The target is an RNA-binding S4 domain-containing protein.

Target sequence: MEAGSSIRVDSWIWAVRLIKSRSLATAACRAGHVRVNGDKVKAAHAVRVGDEVRLRTPDAERIVVVTRILAKRVSATVAAESMTDNTPPPPAREDVPFVPIRDRGAGRPTKRERRDIEKLRGH

Starting binder sequence: DEEVIRELQRLIDRLQRIESRLENAVDSVVALMERMGFEERRLMRIKRRLLRPIFFIDDIVDELYKLKERKEAELAAAQ

Predicted structure:
């Protein structure tokens, strides 16, 4: 048990790979994109095991509970072990996202395929 | 083997130290430009460009972690 252990929230979200750099983590806090236990917090705010951290990015909002305090950036595997991820899954509706989803060879990702371009080219 | 796993970790640590020093330098450059009165929008654009080498190093560290964990799994399976 790491009783009394805490670390700055900006350091922690970087350490568990929720964000790509320390600088971006600090900026996210300053921009009001980080909440701890429901409250917007400053970058230096201390987090402890059991705290809920929410990080809003342009792509998504991540909702995690701290399960381990880390002082340095770890692997994706160790990061996953250091938090409980309560982020809701993305919407399942196919007509919502604008970002194309590309699969390997089986996918037909272009608008031209939707316009029957494959049929025109000699099926 | 265990020696390769230890070497991978040493390389990761080394790259992360370089990454940290680069982040500190970027912060210093941006802070100086801010004191010189550069517009916030321009500062953010410049900062994003300066962070690109850091992201590249982090991507390499990511791949090294994947290699290390794969090797660890191979050793555990051979037991």
């Amino acid at each position: 048990m790491e009783a009394g252990s805490s670390i700055r929230v900006d350091s922690w979200i970087w350490a568990v790979r929720l964000i790509k750099s320390r600088s971006l983590a600090t900026a996210a806090c300053r921009a009001g994109h980080v909440r701890v236990n429901g409250d917007k917090v400053k970058a230096a705010h201390a987090v402890r095991v059991g705290d809920e951290v929410r990080l809003r990015t342009p792509d998504a909002e991540r909702i995690v509970v701290v399960t381990r305090i880390l002082a340095k950036r770890v692997s994706a595997t160790v990061a996953a072990e250091s938090m409980t991820d309560n982020t809701p899954p993305p919407p399942a509706r196919e007509d919502v996202p604008f970002v194309p989803i590309r699969d390997r060879g089986a996918g037909r990702p272009t608008k031209r395929e939707r316009r029957d371009i494959e049929k025109l080219r000699g099926h | 083997d265990e020696e390769v796993i230890r070497e991978l970790q040493r390389l990761i640590d080394r790259l992360q130290r370089i990454e940290s020093r680069l982040e500190n330098a970027v912060d210093s450059v941006v802070a100086l430009m801010e004191r010189m009165g550069f517009e916030e929008r321009r500062l953010m654009r410049i900062k994003r460009r300066l962070l690109r080498p850091i992201f590249f190093i982090d991507d390499i560290v990511d791949e090294l972690y994947k290699l290390k964990e794969r090797k660890e799994a191979e050793l555990a399976a051979a037991q």

All structures and binding outcomes described here are computational predictions, and none comes from an assay.

## Mutant 1

What do Asp58Trp and Tyr65Gln do in the binder's second helix?

Together they are predicted to be strongly deleterious. In the starting design, Asp58 forms a salt bridge with target Arg73, and Tyr65 rests against target Val74 and Ser75. The mutant cannot be placed reliably, so its contacts are unknown, and neither substitution can be singled out.

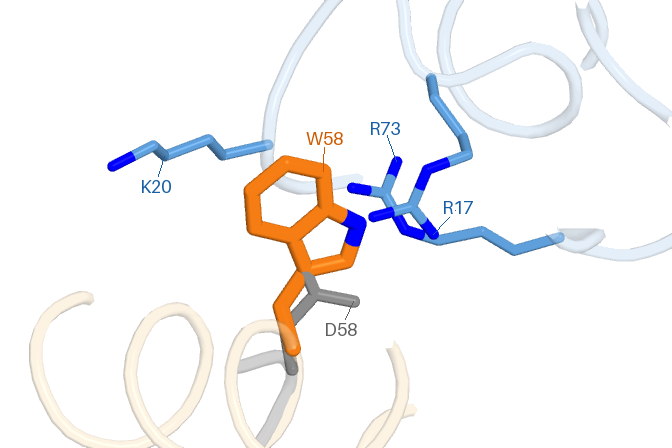
Asp58Trp on the earlier pose, with the old side chain gray, the new one orange, and target Arg17, Lys20 and Arg73 blue. In every panel, a dashed line is a polar contact in that particular model; the text counts only contacts that most of the models share.

## Mutant 2

How does Asp58Leu fare alone?

It is predicted to be strongly deleterious, leaving no dependable binding pose. Leucine cannot pair with target Arg73 as aspartate does, and probably offers this basic patch nothing in exchange.

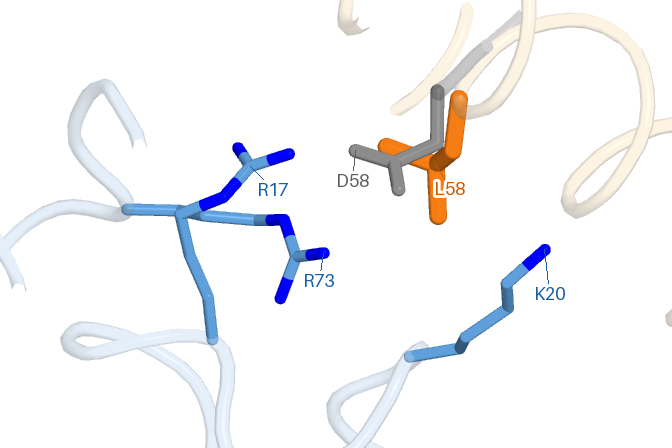
Asp58Leu with target Arg17, Lys20 and Arg73.

## Mutant 3

What follows from Lys47Arg and Tyr65Ser, both in helix 2?

The prediction is strongly deleterious. Lys47 originally hydrogen-bonds to target Ser23, but the mutant's placement is uncertain. Losing the ring that covers target Val74 and Ser75 may contribute, though the two effects are not separated.

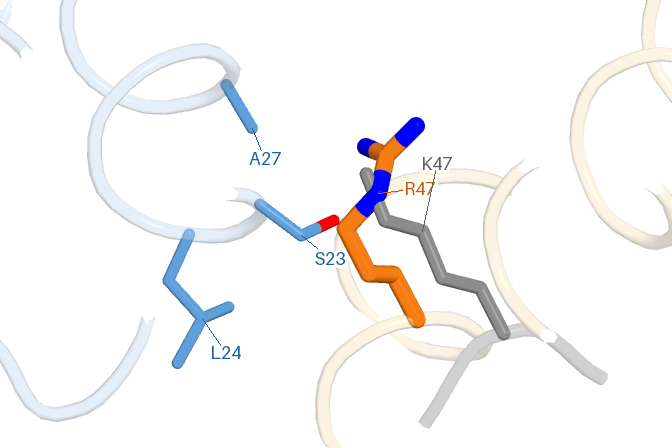
Lys47Arg with target Ser23, Leu24 and Ala27.

## Mutant 4

What is the effect of Val61Thr in helix 2?

It is predicted to be beneficial, and this mutant becomes the current lead. Threonine replaces a methyl with a hydroxyl, but neither residue makes a lasting target contact. Target Ser23 gains a hydrogen bond from binder Glu23 and loses one from Lys47, an exchange that does not clearly explain the gain.

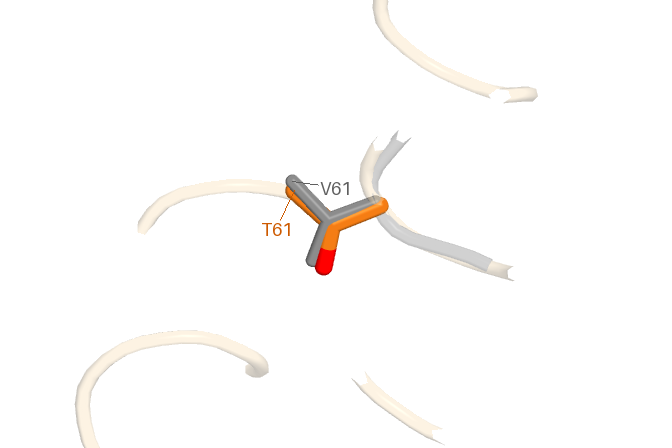
Val61Thr, with the old binder on the new pose and no target residue near enough to draw.

## Mutant 5

How does the current lead respond to Gln16Glu in helix 1 and Asp59Trp in helix 2?

The pair is predicted to be strongly deleterious, and no reliable pose emerges. In the lead, Gln16 hydrogen-bonds to the backbone of target Arg73, while Asp59 forms salt bridges with target Lys20 and Arg121. Glutamate lacks the amide's hydrogen-bond donor and tryptophan lacks the charge, so either could be responsible.

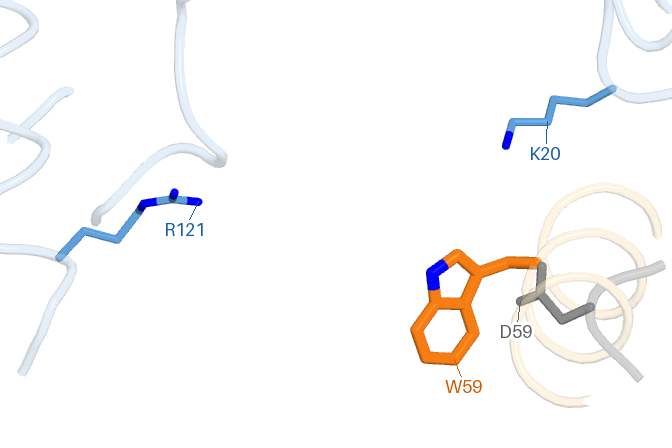
Asp59Trp with target Lys20 and Arg121.

## Mutant 6

What happens when helix 2 takes Asp59Leu and Asp62Trp?

A strongly deleterious effect is predicted. Asp59 pairs with target Lys20 and Arg121 in the lead, and Asp62 with target Arg17. The mutant has no trustworthy pose, plausibly because hydrophobic side chains leave these positive charges without partners.

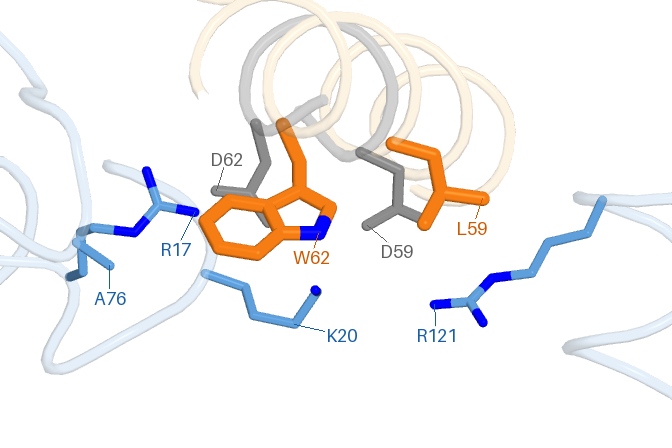
Asp62Trp and Asp59Leu on the earlier pose, with target Arg17, Lys20, Ala76 and Arg121.

## Mutant 7

What comes of Ser20Asp in helix 1 with Tyr65Phe in helix 2?

The combination is predicted to be beneficial, and both substitutions join Val61Thr in the current lead. Ser20 has no persistent contact, whereas Asp20 forms a salt bridge with target Arg22. Phe65 gives up tyrosine's hydrogen bond to the backbone of target Arg73 but keeps a ring against target Val74 and Ser75. The new charge pair may help, although the pose also shifts and neither substitution is tested alone.

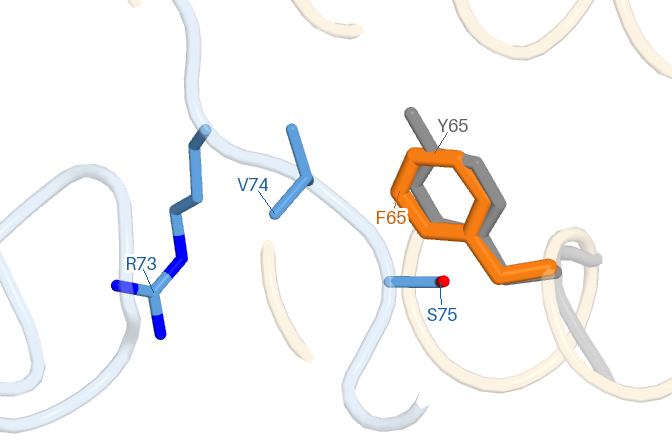
Tyr65Phe, with the old binder on the new pose, beside target Arg73, Val74 and Ser75.

## Mutant 8

What does the charge reversal Glu3Arg do in helix 1?

It is predicted to be neutral and is not kept. Neither side chain engages the target consistently, which probably explains the indifference.

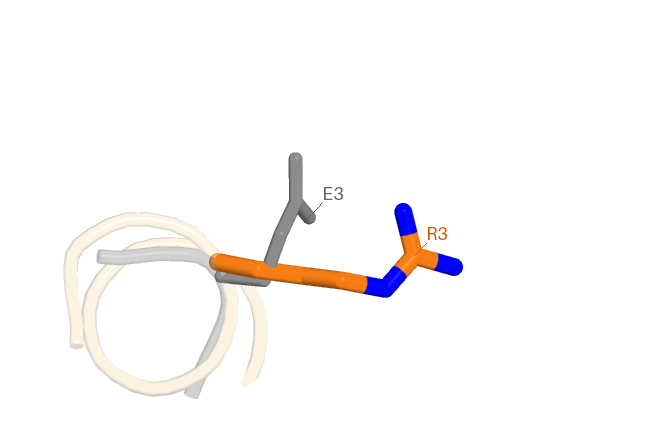
Glu3Arg, with no target residue near enough to draw.

## Mutant 9

How do Lys47Arg and Ile54Val fare together in helix 2?

They are predicted to be beneficial, and the current lead takes both. Lys47 only grazes target Ser23 and Ala27, while Arg47 lies against that serine and hydrogen-bonds to it. Position 54 just brushes target Ser21 either way.

Elsewhere, binder Asp27 gains a salt bridge with target Arg22, and binder Arg48 and Leu51 settle against target Leu24 and Ser21, respectively. Arginine's broad guanidinium group may improve the local fit, but the smaller valine could also contribute.

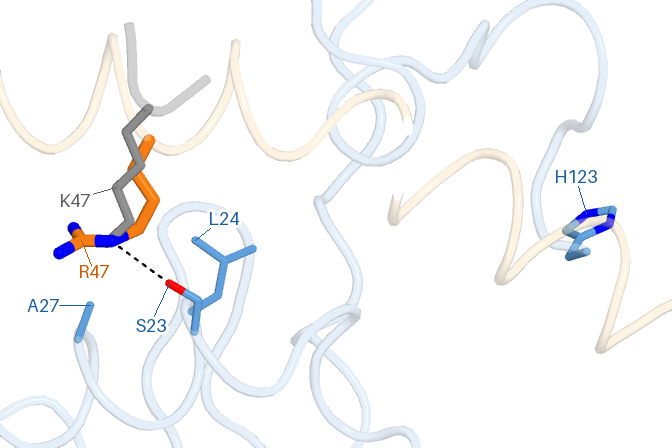
Lys47Arg with target Ser23, Leu24, Ala27 and His123.

## Mutant 10

What results from Glu23Asp in helix 1 plus Val54Ile in helix 2?

This mutant is predicted to be strongly deleterious. Asp23 keeps the hydrogen bonds to the backbone of target Arg22 and Ser23 but loses glutamate's packing with target Ser21. Position 54 stays marginal. Binder Arg47 and Arg48 lose their packing, and Asp13 loses a salt bridge with target Lys72. The shorter acid may strain the fit, though the restored isoleucine cannot be excluded.

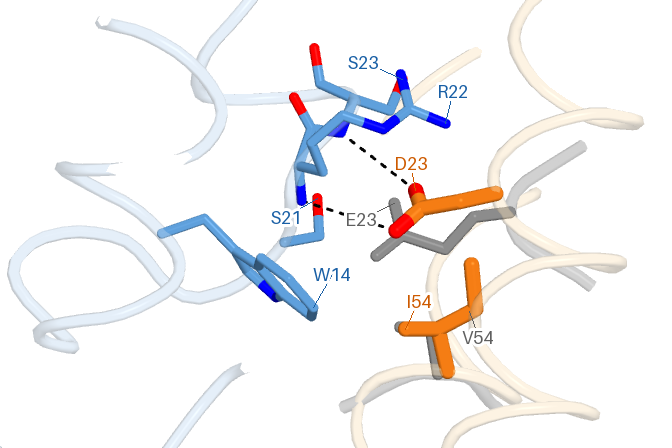
Glu23Asp and Val54Ile with target Trp14, Ser21, Arg22 and Ser23.

## Mutant 11

How does Glu69Leu, late in helix 2, affect the design?

The substitution is predicted to be strongly deleterious. Glu69 hydrogen-bonds to target Ser75 and Thr77, whereas leucine scarcely reaches that threonine. The salt bridges from binder Asp13 and Asp27 also disappear. This hydroxyl-bearing patch appears to need a polar partner, which may steady the wider interface.

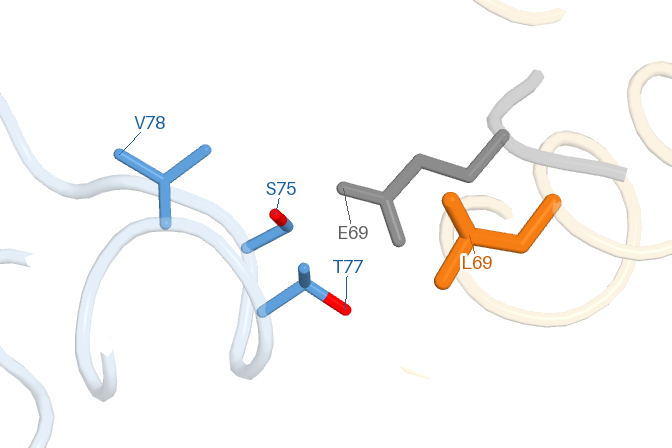
Glu69Leu with target Ser75, Thr77 and Val78.

## Mutant 12

What do Asp27Ile in helix 1 and Leu51Pro in helix 2 produce?

Their predicted effect is strongly deleterious. Ile27 touches target Ser23 but forfeits aspartate's hydrogen bond to it and the salt bridge with target Arg22. Pro51 loses leucine's contacts with target Ser21, Ser23 and Leu24, and binder Arg47 and Arg48 lose contacts too. Proline may distort the helix, compounding the loss of charge.

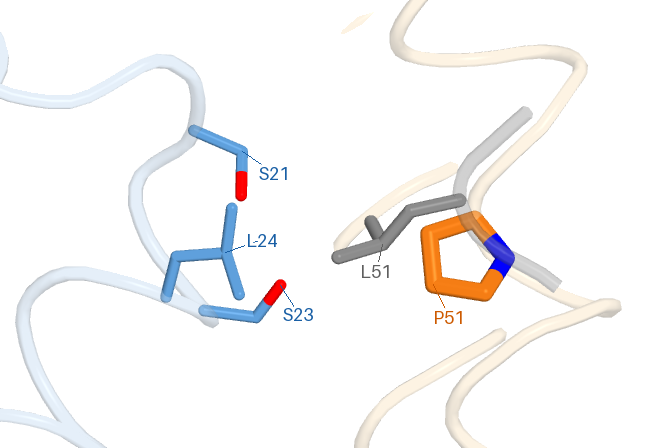
Leu51Pro with target Ser21, Ser23 and Leu24.

## Mutant 13

What happens with Phe65Val and Glu69Arg, a turn apart in helix 2?

They are predicted to be strongly deleterious, and the binder's position becomes uncertain. Valine may be too short to replace the ring against target Val74 and Ser75. Arginine, meanwhile, cannot accept hydrogen bonds from target Ser75 and Thr77 as glutamate can.

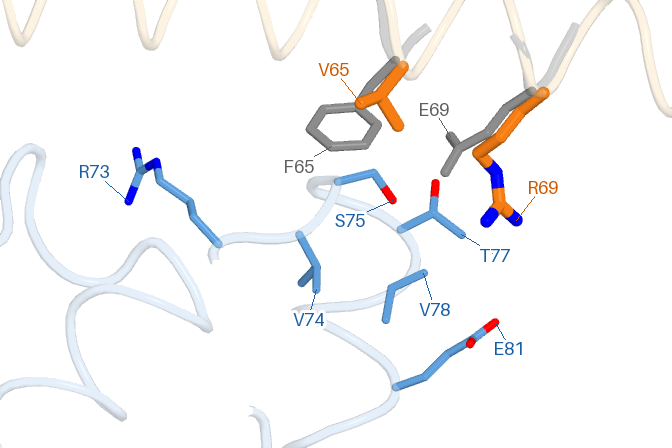
Glu69Arg and Phe65Val on the earlier pose, with target Arg73, Val74, Ser75, Thr77, Val78 and Glu81.

## Mutant 14

How does Asp27Gln in helix 1 combine with Phe65Ser in helix 2?

The pair is predicted to be deleterious. Gln27 rests against target Ser23 without aspartate's hydrogen bond or its salt bridge to target Arg22. Ser65 merely skims target Ser75, losing the ring's contact with target Val74. Binder Asp20 and Glu23 gain hydrogen bonds, apparently too little to offset these losses and others at Asp13, Arg47 and Arg48.

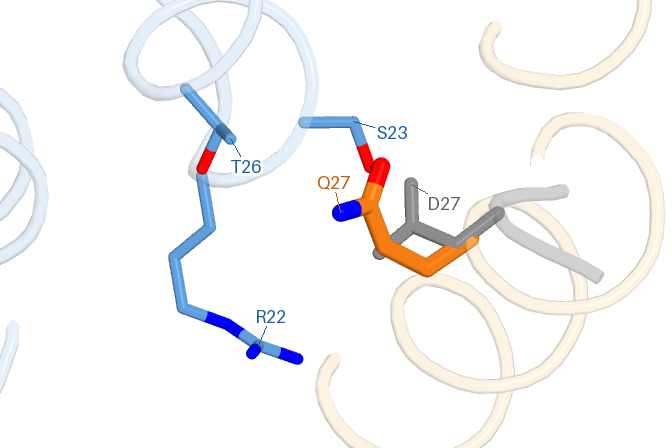
Asp27Gln with target Arg22, Ser23 and Thr26.

## Mutant 15

What is the effect of Asp58Tyr in helix 2?

The prediction is neutral, and the current lead keeps aspartate. Tyrosine gives up the salt bridge with target Arg73, but lies against that residue and target Lys20 and hydrogen-bonds to target Arg17. Binder Glu19 and Thr61 pick up polar contacts with target Arg73, while Asp59 loses its bridge to target Lys20. Gains and losses seem to cancel.

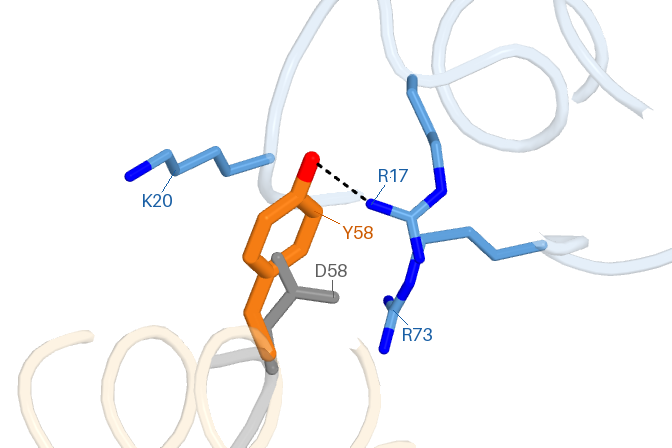
Asp58Tyr with target Arg17, Lys20 and Arg73.

## Mutant 16

How does Glu19Tyr fare in helix 1?

It is predicted to be strongly deleterious. Glu19 hardly meets target Trp14, whereas tyrosine sits against it and hydrogen-bonds to both it and the backbone of target Lys20. Target Arg22 switches its salt bridge from binder Asp27 to Glu23. These contacts do not readily explain so large a penalty.

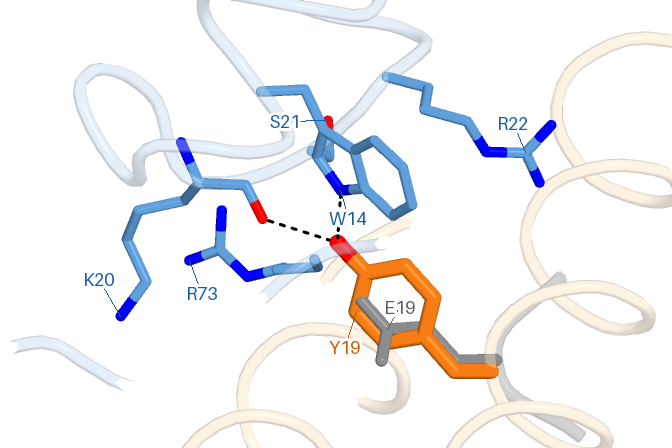
Glu19Tyr with target Trp14, Lys20, Ser21, Arg22 and Arg73.

## Mutant 17

What follows from Leu51His and Phe55His in helix 2?

Together they are predicted to be strongly deleterious. Leucine's packing across target Ser21, Ser23 and Leu24 dwindles to a faint contact with Ser23. His55 keeps phenylalanine's contact with target Lys20 but loses target Leu24, as does binder Arg48. The more polar histidines probably suit this hydrophobic spot poorly.

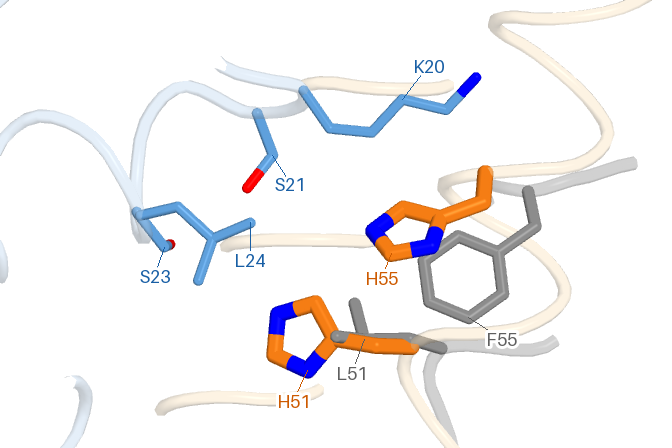
Phe55His and Leu51His, with the old binder on the new pose, beside target Lys20, Ser21, Ser23 and Leu24.

## The final design

The best design is mutant 9, which carries Ser20Asp, Lys47Arg, Ile54Val, Val61Thr and Tyr65Phe. It is predicted to bind far better than the starting design, with a confidently modelled interface.

Final binder sequence: DEEVIRELQRLIDRLQRIEDRLENAVDSVVALMERMGFEERRLMRIRRRLLRPVFFIDDITDELFKLKERKEAELAAAQ

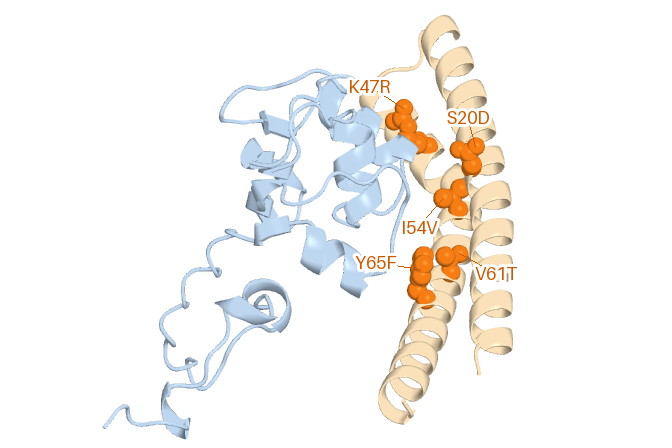
The final complex, with the target pale blue, the binder pale orange, and side chains that differ from the start as orange spheres.

## What this target wants

The predictions favor acidic binder residues facing the target's basic ones: Asp13 for Lys72, Asp20 and Asp27 for Arg22, Asp58 for Arg73, Asp59 for Lys20, and Asp62 for Arg17. Position 58 tolerates tyrosine in the final design, though leucine fares badly in the starting one.

They also favor hydrogen-bonding side chains: binder Gln16 and Glu23 for the target backbone, Arg47 for target Ser23, and Glu69 for target Ser75 and Thr77. Hydrophobic packing comes from binder Leu51 and Phe55 around target Leu24, and from an aromatic ring at 65 against target Val74 and Ser75. Threonine is preferred to valine at 61, for no evident reason.

The clearest substitutions to avoid are Asp58Leu, Glu69Leu and Glu19Tyr, each tested alone. Paired substitutions also argue, less directly, against shortening Glu23, removing the acids at 27, 59 and 62, losing the ring at 65, or placing proline at 51 or histidines at 51 and 55.